# Side-chain replacements in a nanobody against a Porphyromonas barrel protein

A leucine on one of the target's helices sits among hydrophobic neighbours, with charged side chains nearby, in the patch that this nanobody covers. The target is a stress-response A/B barrel domain-containing protein from Porphyromonas.

Target sequence: MIRHIVMFKLKEELSERDLTDIISRAKTELEALVPKIDVLRDLKVYTNVNPKEEYHFSLIADLDKFEDVEVYALHPDHMAIVTGLIKPNLAKRACVDIVV

Starting nanobody: QVQLQESGGGLVQAGGSLRLSCAASGSTFKIRLMGWYRQAPGKEREFVATITRSGRTFYADSVKGRFTISRDNAKNTVYLQMNSLKPEDTAVYYCAVIIRDDDDNGLYDMYWGQGTQVTVSS

This is the structural model for those sequences.
Amino acid sequence: MIRHIVMFKLKEELSERDLTDIISRAKTELEALVPKIDVLRDLKVYTNVNPKEEYHFSLIADLDKFEDVEVYALHPDHMAIVTGLIKPNLAKRACVDIVV
Amino acid sequence: QVQLQESGGGLVQAGGSLRLSCAASGSTFKIRLMGWYRQAPGKEREFVATITRSGRTFYADSVKGRFTISRDNAKNTVYLQMNSLKPEDTAVYYCAVIIRDDDDNGLYDMYWGQGTQVTVSS
């Protein structure tokens, strides 16, 4: 099983209200992908509770095999969230794909 | 940089067929997925169909069973075979490609063609 872990830093010019709203929408929309995307076993979004770290939130997704990560990434419903919500507000992203 | 060239649009009667083509040129090695979106007058652009380099396909529910997407990897060309056309299919059809932009935090990005008009008359 592959665990896809992504951390997101949003743009500095965003207000705290905007940060909270964007993270809440990201959680709702990304987690709703699980029933829509066959290869996606689970997806959870978590807010970073450490105020000293630069990343604001993360996602953790579980898939059967590494090849499924790109299938998920290129899915039209996922791409709608990336282009409509994530990319316009994103400053920095990091990603690890691990075997579990 | 990727350039997209669309063709195959036109006027057709309901129940008829059209085949759209889109050829990609330039930095095509970055292309992860090719496909089609459409925009009817007064509506938002909507997903129609996409195909990966390995041939995996995705379709909007409204076109399943009527439209078939295919690709020719040697020509970097995607095709949309549109059968059993309905007046509701009338729209500008845009070729789309998804690339992975190494300079944009490893995110995927979409590039669009200029569009080709498809008009389905009753």

All structures and outcomes here come from a model that predicts structures, and none has been tested experimentally. Numbering runs sequentially along each chain and follows no antibody scheme. Residues belong to the nanobody unless assigned to the target.

The leucine, target Leu74, initially touches Arg32 and Leu33 of CDR1 and Ile98 and Tyr108 of CDR3. Each mutant is built on and compared with the parent sequence, meaning the best design so far.

## p.Asp104Glu

What does a longer acid do in CDR3? Predicted binding stays about the same. Asp104 forms a salt bridge with target Lys87, whereas Glu104 finds no steady partner, so this bridge seems dispensable.

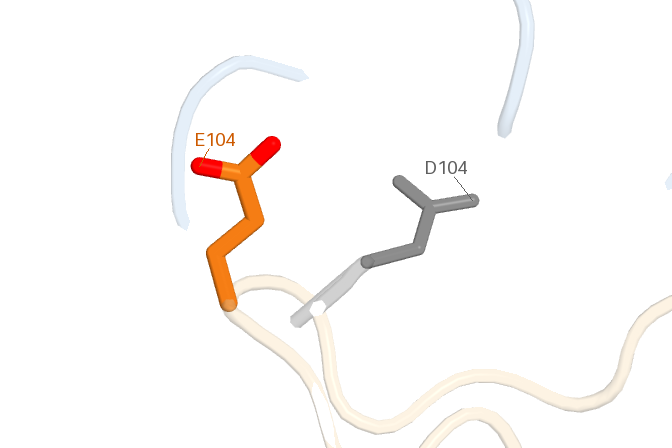
The p.Asp104Glu site, with the parent overlaid on the new pose, the old side chain gray, the new one orange, and no target residue (blue in close-ups) near enough to draw. These views use one predicted model apiece and draw its polar contacts as dashes; only those that persist from model to model count as bonds in the text.

## p.Asp104His and p.Tyr108Arg

How do histidine and arginine fare together in CDR3? Predicted binding is weaker. In the parent sequence, Asp104 pairs with target Lys87 and Tyr108 rests against the target's Ala73, Leu74 and Met79. The mutant cannot be placed reliably. A charge may suit that hydrophobic patch poorly, but the two effects cannot be separated.

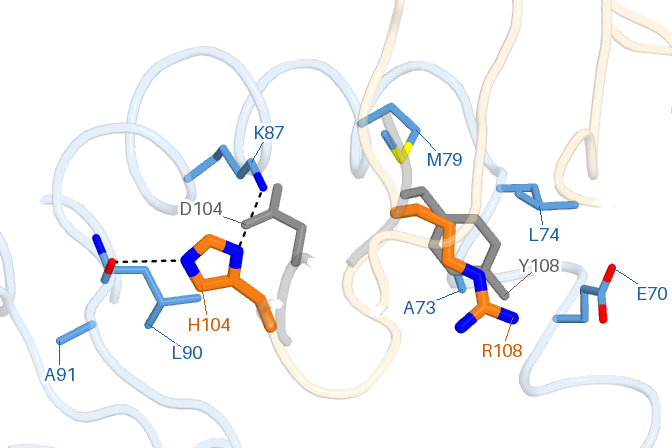
The replacements p.Asp104His and p.Tyr108Arg, with target residues including Ala73, Leu74, Met79 and Lys87.

## p.Leu33Ile

Can an isomer stand in for leucine in CDR1? The result is a predicted loss. Leu33 touches target Leu74, but with isoleucine the docking becomes uncertain. Branching next to the backbone may fit badly here.

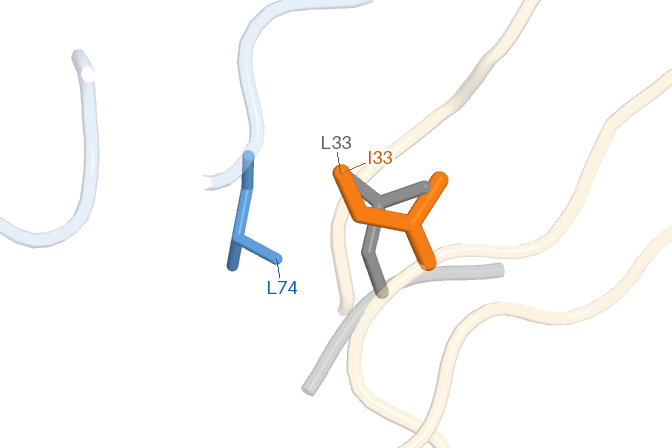
The replacement p.Leu33Ile beside target Leu74.

## p.Leu33Phe

What about an aromatic ring at the same position? Predicted binding is much weaker, and again no trustworthy arrangement emerges. The ring probably needs more room than there is against target Leu74.

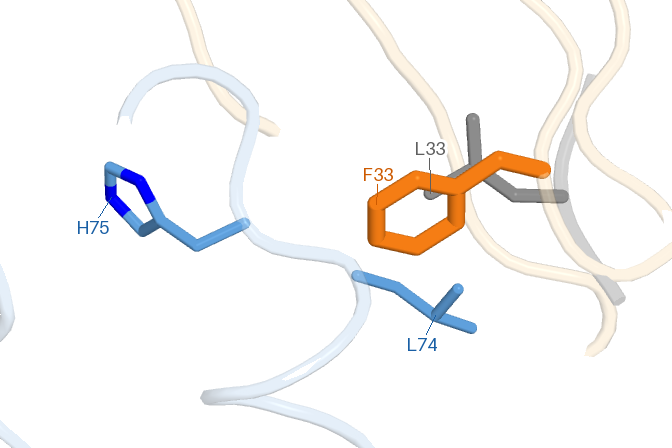
The replacement p.Leu33Phe with target Leu74 and His75.

## p.Gly106Phe

What happens when a CDR3 glycine becomes bulky? There is little predicted change. Gly106 only grazes target Arg93. Phe106 reaches target Leu90, but Leu107 loses its own contact there, so the exchange may cancel out.

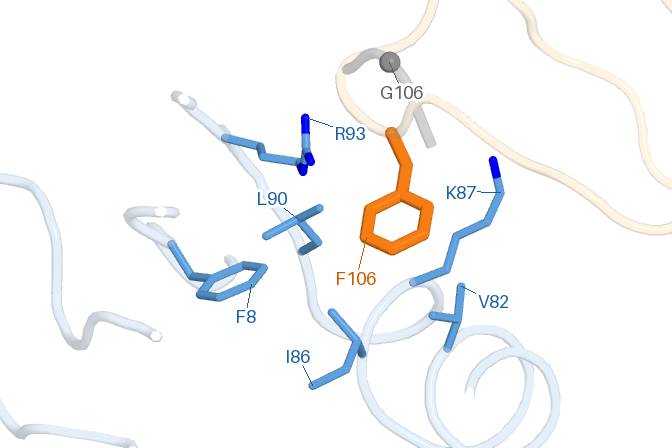
The replacement p.Gly106Phe among target residues including Lys87, Leu90 and Arg93.

## p.Arg100Lys

Does the choice of basic residue matter at this CDR3 position? Predicted binding hardly moves. The charge is conserved, and neither side chain holds a lasting contact with the target.

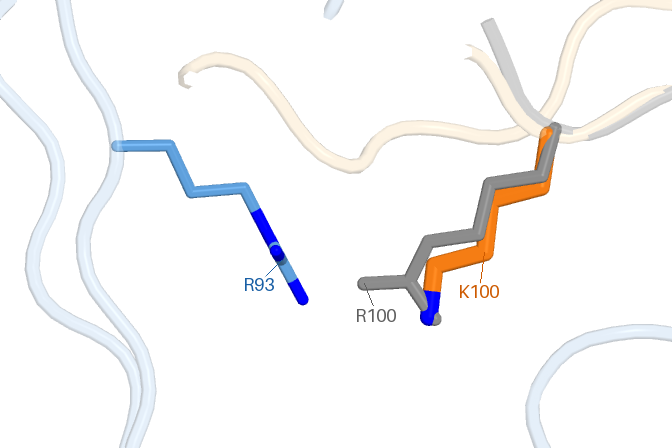
The replacement p.Arg100Lys near target Arg93.

## p.Arg32Gln

What follows from removing a charge in CDR1? The prediction is essentially unchanged. Gln32 keeps the arginine's contact with target Leu74 but gives up its salt bridge to target Glu70, and Ile98 also slips off that leucine. The bridge apparently contributes little, as is common for ion pairs near solvent.

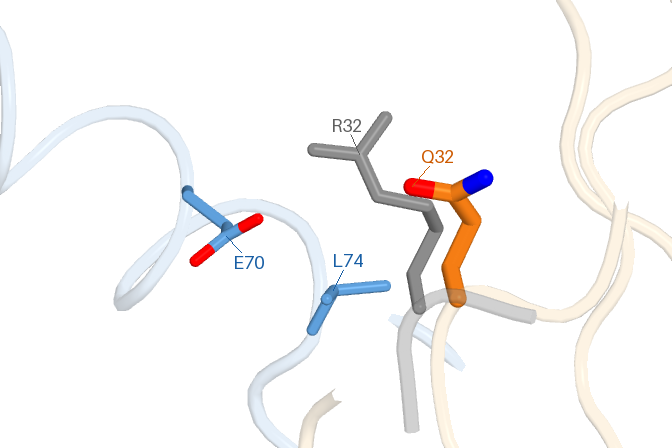
The replacement p.Arg32Gln with target Glu70 and Leu74.

## p.Phe58Trp and p.Asp109Thr

How does a larger CDR2 ring combine with a neutral CDR3 residue? They bring a large predicted gain, and this mutant becomes the parent sequence. Phe58 covers the target's His75 and Pro76, while the broader Trp58 also reaches its Val71 and Leu74. Thr109 hydrogen-bonds to target Lys87 in place of the aspartate's salt bridge.

Elsewhere, Arg56 gains a salt bridge to target Asp38, and Asn105 settles against target Arg93. Wider hydrophobic coverage is a plausible cause, though this mutant alone cannot apportion the credit.

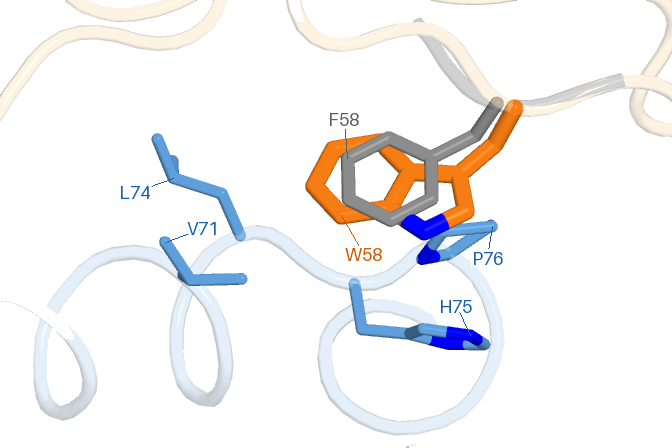
The replacement p.Phe58Trp against target Val71, Leu74, His75 and Pro76.

## p.Asn105Phe

How does a ring compare with an amide in CDR3? Predicted binding is similar. Asn105 hydrogen-bonds to the backbone of target Ala91 and touches the target's Lys92 and Arg93. Phe105 lacks that bond, lies along the target from Leu90 to Arg93, and keeps a backbone hydrogen bond to that arginine. Leu107 loses target Leu90, perhaps offsetting the new packing.

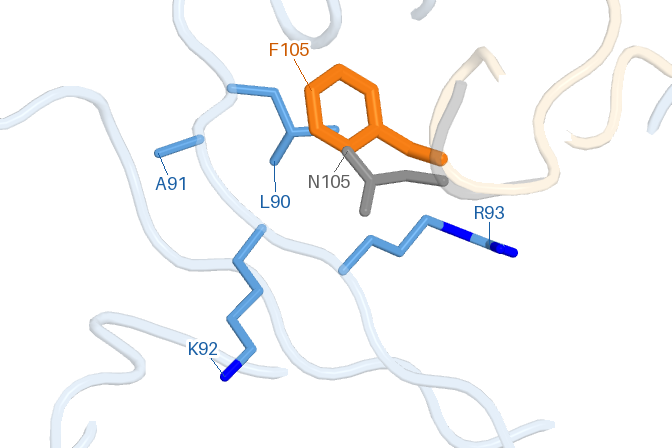
The replacement p.Asn105Phe along target Leu90, Ala91, Lys92 and Arg93.

## p.Arg32Lys and p.Asn105Phe

What if lysine in CDR1 accompanies that ring? Neither a gain nor a loss is predicted. Like arginine, Lys32 pairs with target Glu70 and touches target Leu74. Phe105 again takes over target Leu90 from Leu107, and the hydrogen bond from Thr109 to target Lys87 disappears without apparent cost.

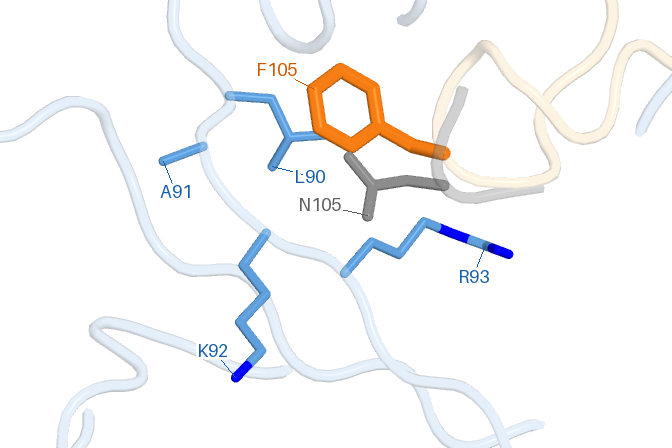
The replacement p.Asn105Phe in this double mutant, with target Leu90 through Arg93.

## p.Asp103Glu and p.Met110Ile

What comes of two conservative replacements in CDR3? Predicted binding holds level. Neither acid at 103 engages the target steadily. Unlike Met110, Ile110 rests on the target's Met79 and Thr83, but Asn105 loses its hydrogen bond to target Ala91, which may balance that packing.

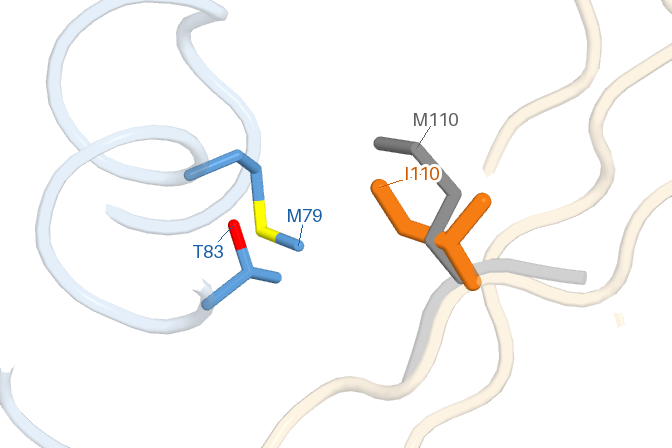
The replacement p.Met110Ile with target Met79 and Thr83.

## p.Leu33Ala

How does a small side chain fare at this CDR1 position? Predicted binding is stronger, and the replacement joins the parent sequence. Ala33 still touches target Leu74. Thr52 of CDR2 now does too, and Met110 meets target Met79, although Asn105 loses the target's Ala91 and Lys92.

Alongside the predicted losses with isoleucine and phenylalanine, this suggests a cramped position, where a methyl group lets neighbouring residues approach the helix.

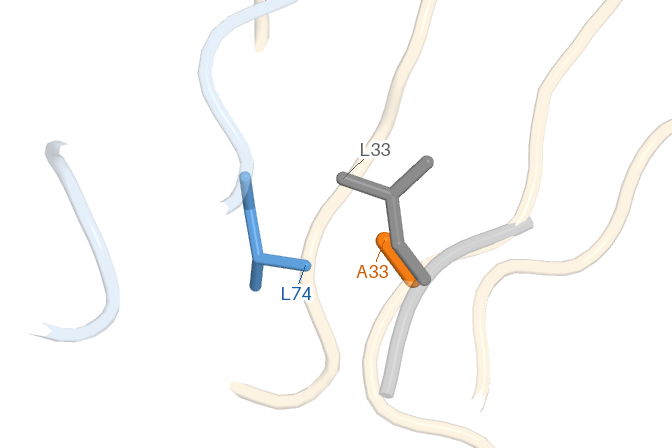
The replacement p.Leu33Ala beside target Leu74.

## p.Trp58Leu

Can an aliphatic side chain do the tryptophan's job in CDR2? Here the model predicts a loss. Leu58 retains the target's His75 and Pro76 but no longer reaches its Val71 and Leu74. Thr52 also leaves target Leu74, and the bridge from Arg56 to target Asp38 breaks. A flat ring may cover this surface better and support its neighbours.

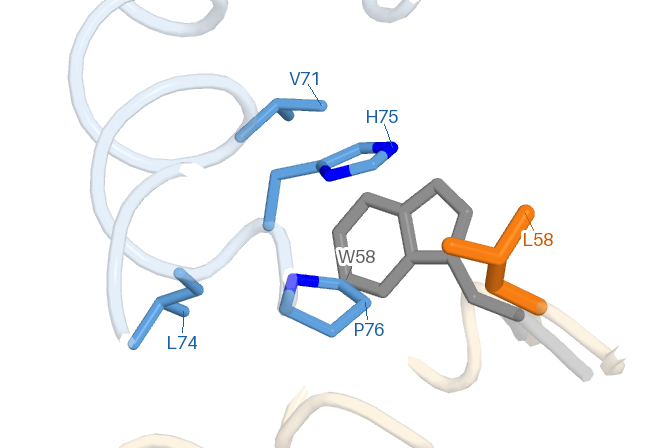
The replacement p.Trp58Leu with target Val71, Leu74, His75 and Pro76.

## p.Asn105Phe

Does this ring behave differently with Ala33 present? Predicted binding again stays level. Asn105 now contacts only target Arg93, whereas Phe105 spans target Leu90 through Arg93 and keeps the backbone hydrogen bond. Asp104 gains packing against target Lys87, but Leu107 once more surrenders target Leu90.

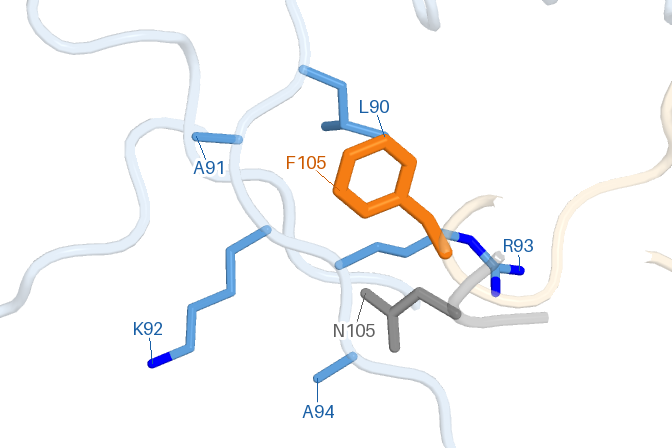
The replacement p.Asn105Phe along target Leu90 through Ala94.

## p.Trp58Phe and p.Asp104Leu

What happens when phenylalanine returns to CDR2 and leucine enters CDR3? The predicted difference is negligible. Phe58 gives up the target's Val71 and Leu74, keeping its His75 and Pro76. Leu104 and Thr109 lean on target Lys87, which loses its polar bonds to positions 104, 108 and 109, and Leu107 gains target Val82.

Phe58 loses the same direct contacts as Leu58, so those alone do not explain leucine's predicted loss. An aromatic ring may suffice, or the new CDR3 packing may compensate.

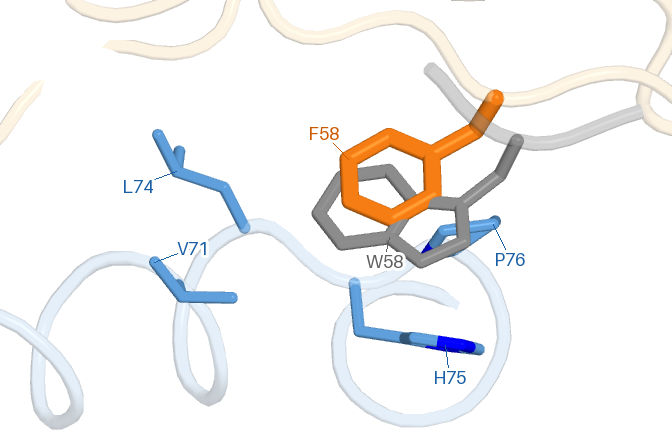
The replacement p.Trp58Phe with target Val71, Leu74, His75 and Pro76.

## p.Asp102Ser and p.Asn105Phe

What if CDR3 sheds an acid while gaining the ring? Predicted binding remains comparable. Neither residue at 102 contacts the target steadily. Phe105 again spreads from target Arg93 to target Leu90, which Leu107 loses. At target Lys87, Asp104 gains packing and Thr109 loses its hydrogen bond. Arg100 approaches the like-charged target Arg93, with no evident net penalty.

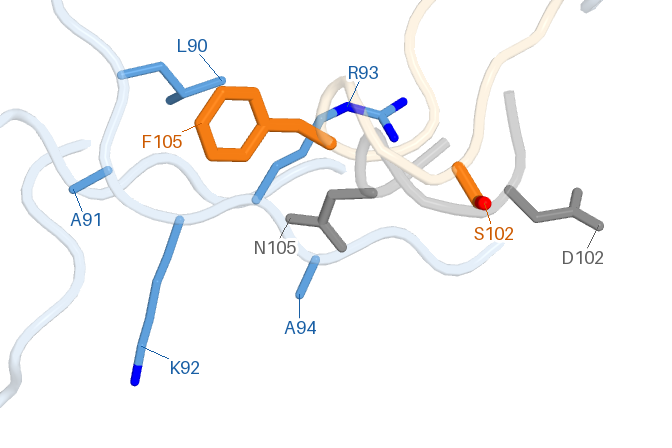
The replacements p.Asp102Ser and p.Asn105Phe, with target Leu90 through Ala94.

## p.Thr109Asp

What does restoring this CDR3 aspartate do? It leaves predicted binding much as it was. Asp109 replaces the threonine's hydrogen bond with a salt bridge and packing at target Lys87, while Asp104 and the Tyr108 backbone lose their bonds to that lysine.

This points to Trp58 as the likelier source of the earlier large predicted gain, although the parent sequence has changed since and the Phe58 double mutant leaves some doubt.

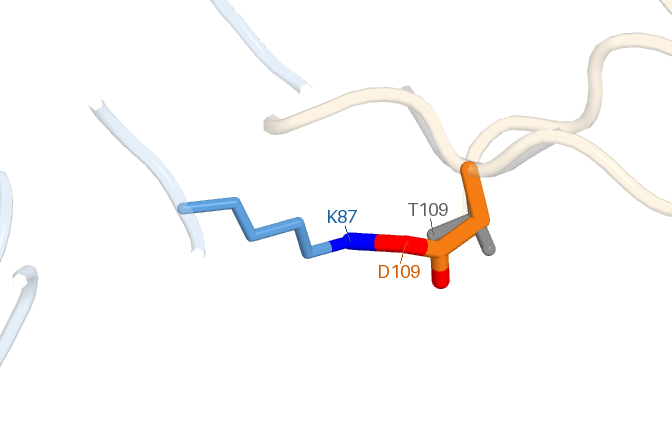
The replacement p.Thr109Asp beside target Lys87.

## The resulting design

The best design overall carries p.Leu33Ala, p.Phe58Trp and p.Asp109Thr. Its predicted binding is much stronger than that of the starting nanobody, and its interface is modelled with confidence.

Final nanobody: QVQLQESGGGLVQAGGSLRLSCAASGSTFKIRAMGWYRQAPGKEREFVATITRSGRTWYADSVKGRFTISRDNAKNTVYLQMNSLKPEDTAVYYCAVIIRDDDDNGLYTMYWGQGTQVTVSS

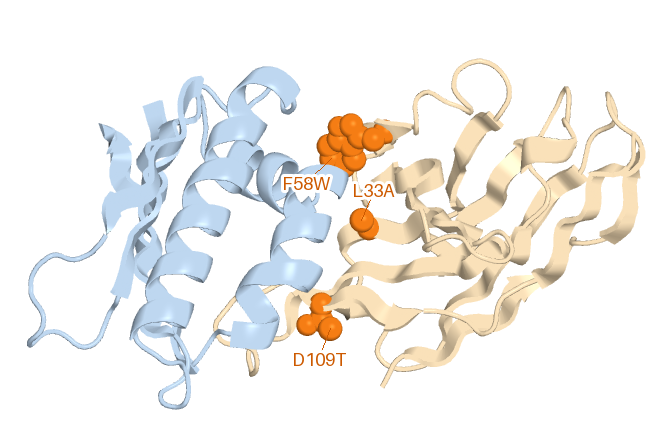
The whole final complex, with the target pale blue, the nanobody pale orange and the side chains that differ from the start as orange spheres.

## What this target wants from a binder

The predictions favor close packing around target Leu74, supplied by Arg32, Ala33, Thr52, Trp58, Ile98 and Tyr108. Position 33 does best when small, and position 58 when aromatic, with tryptophan reaching furthest. Framework Phe47 helps cover target Pro76, while Ile98, Tyr108 and Met110 cover target Met79.

The polar contacts appear more forgiving. Position 32 accepts arginine, lysine or glutamine, and target Lys87 accommodates various partners at 104 and 109. A ring at 105 or 106 takes target Leu90 from Leu107 without a predicted gain.

The predictions argue against isoleucine and especially phenylalanine at 33, leucine at 58, and the combination of His104 with Arg108.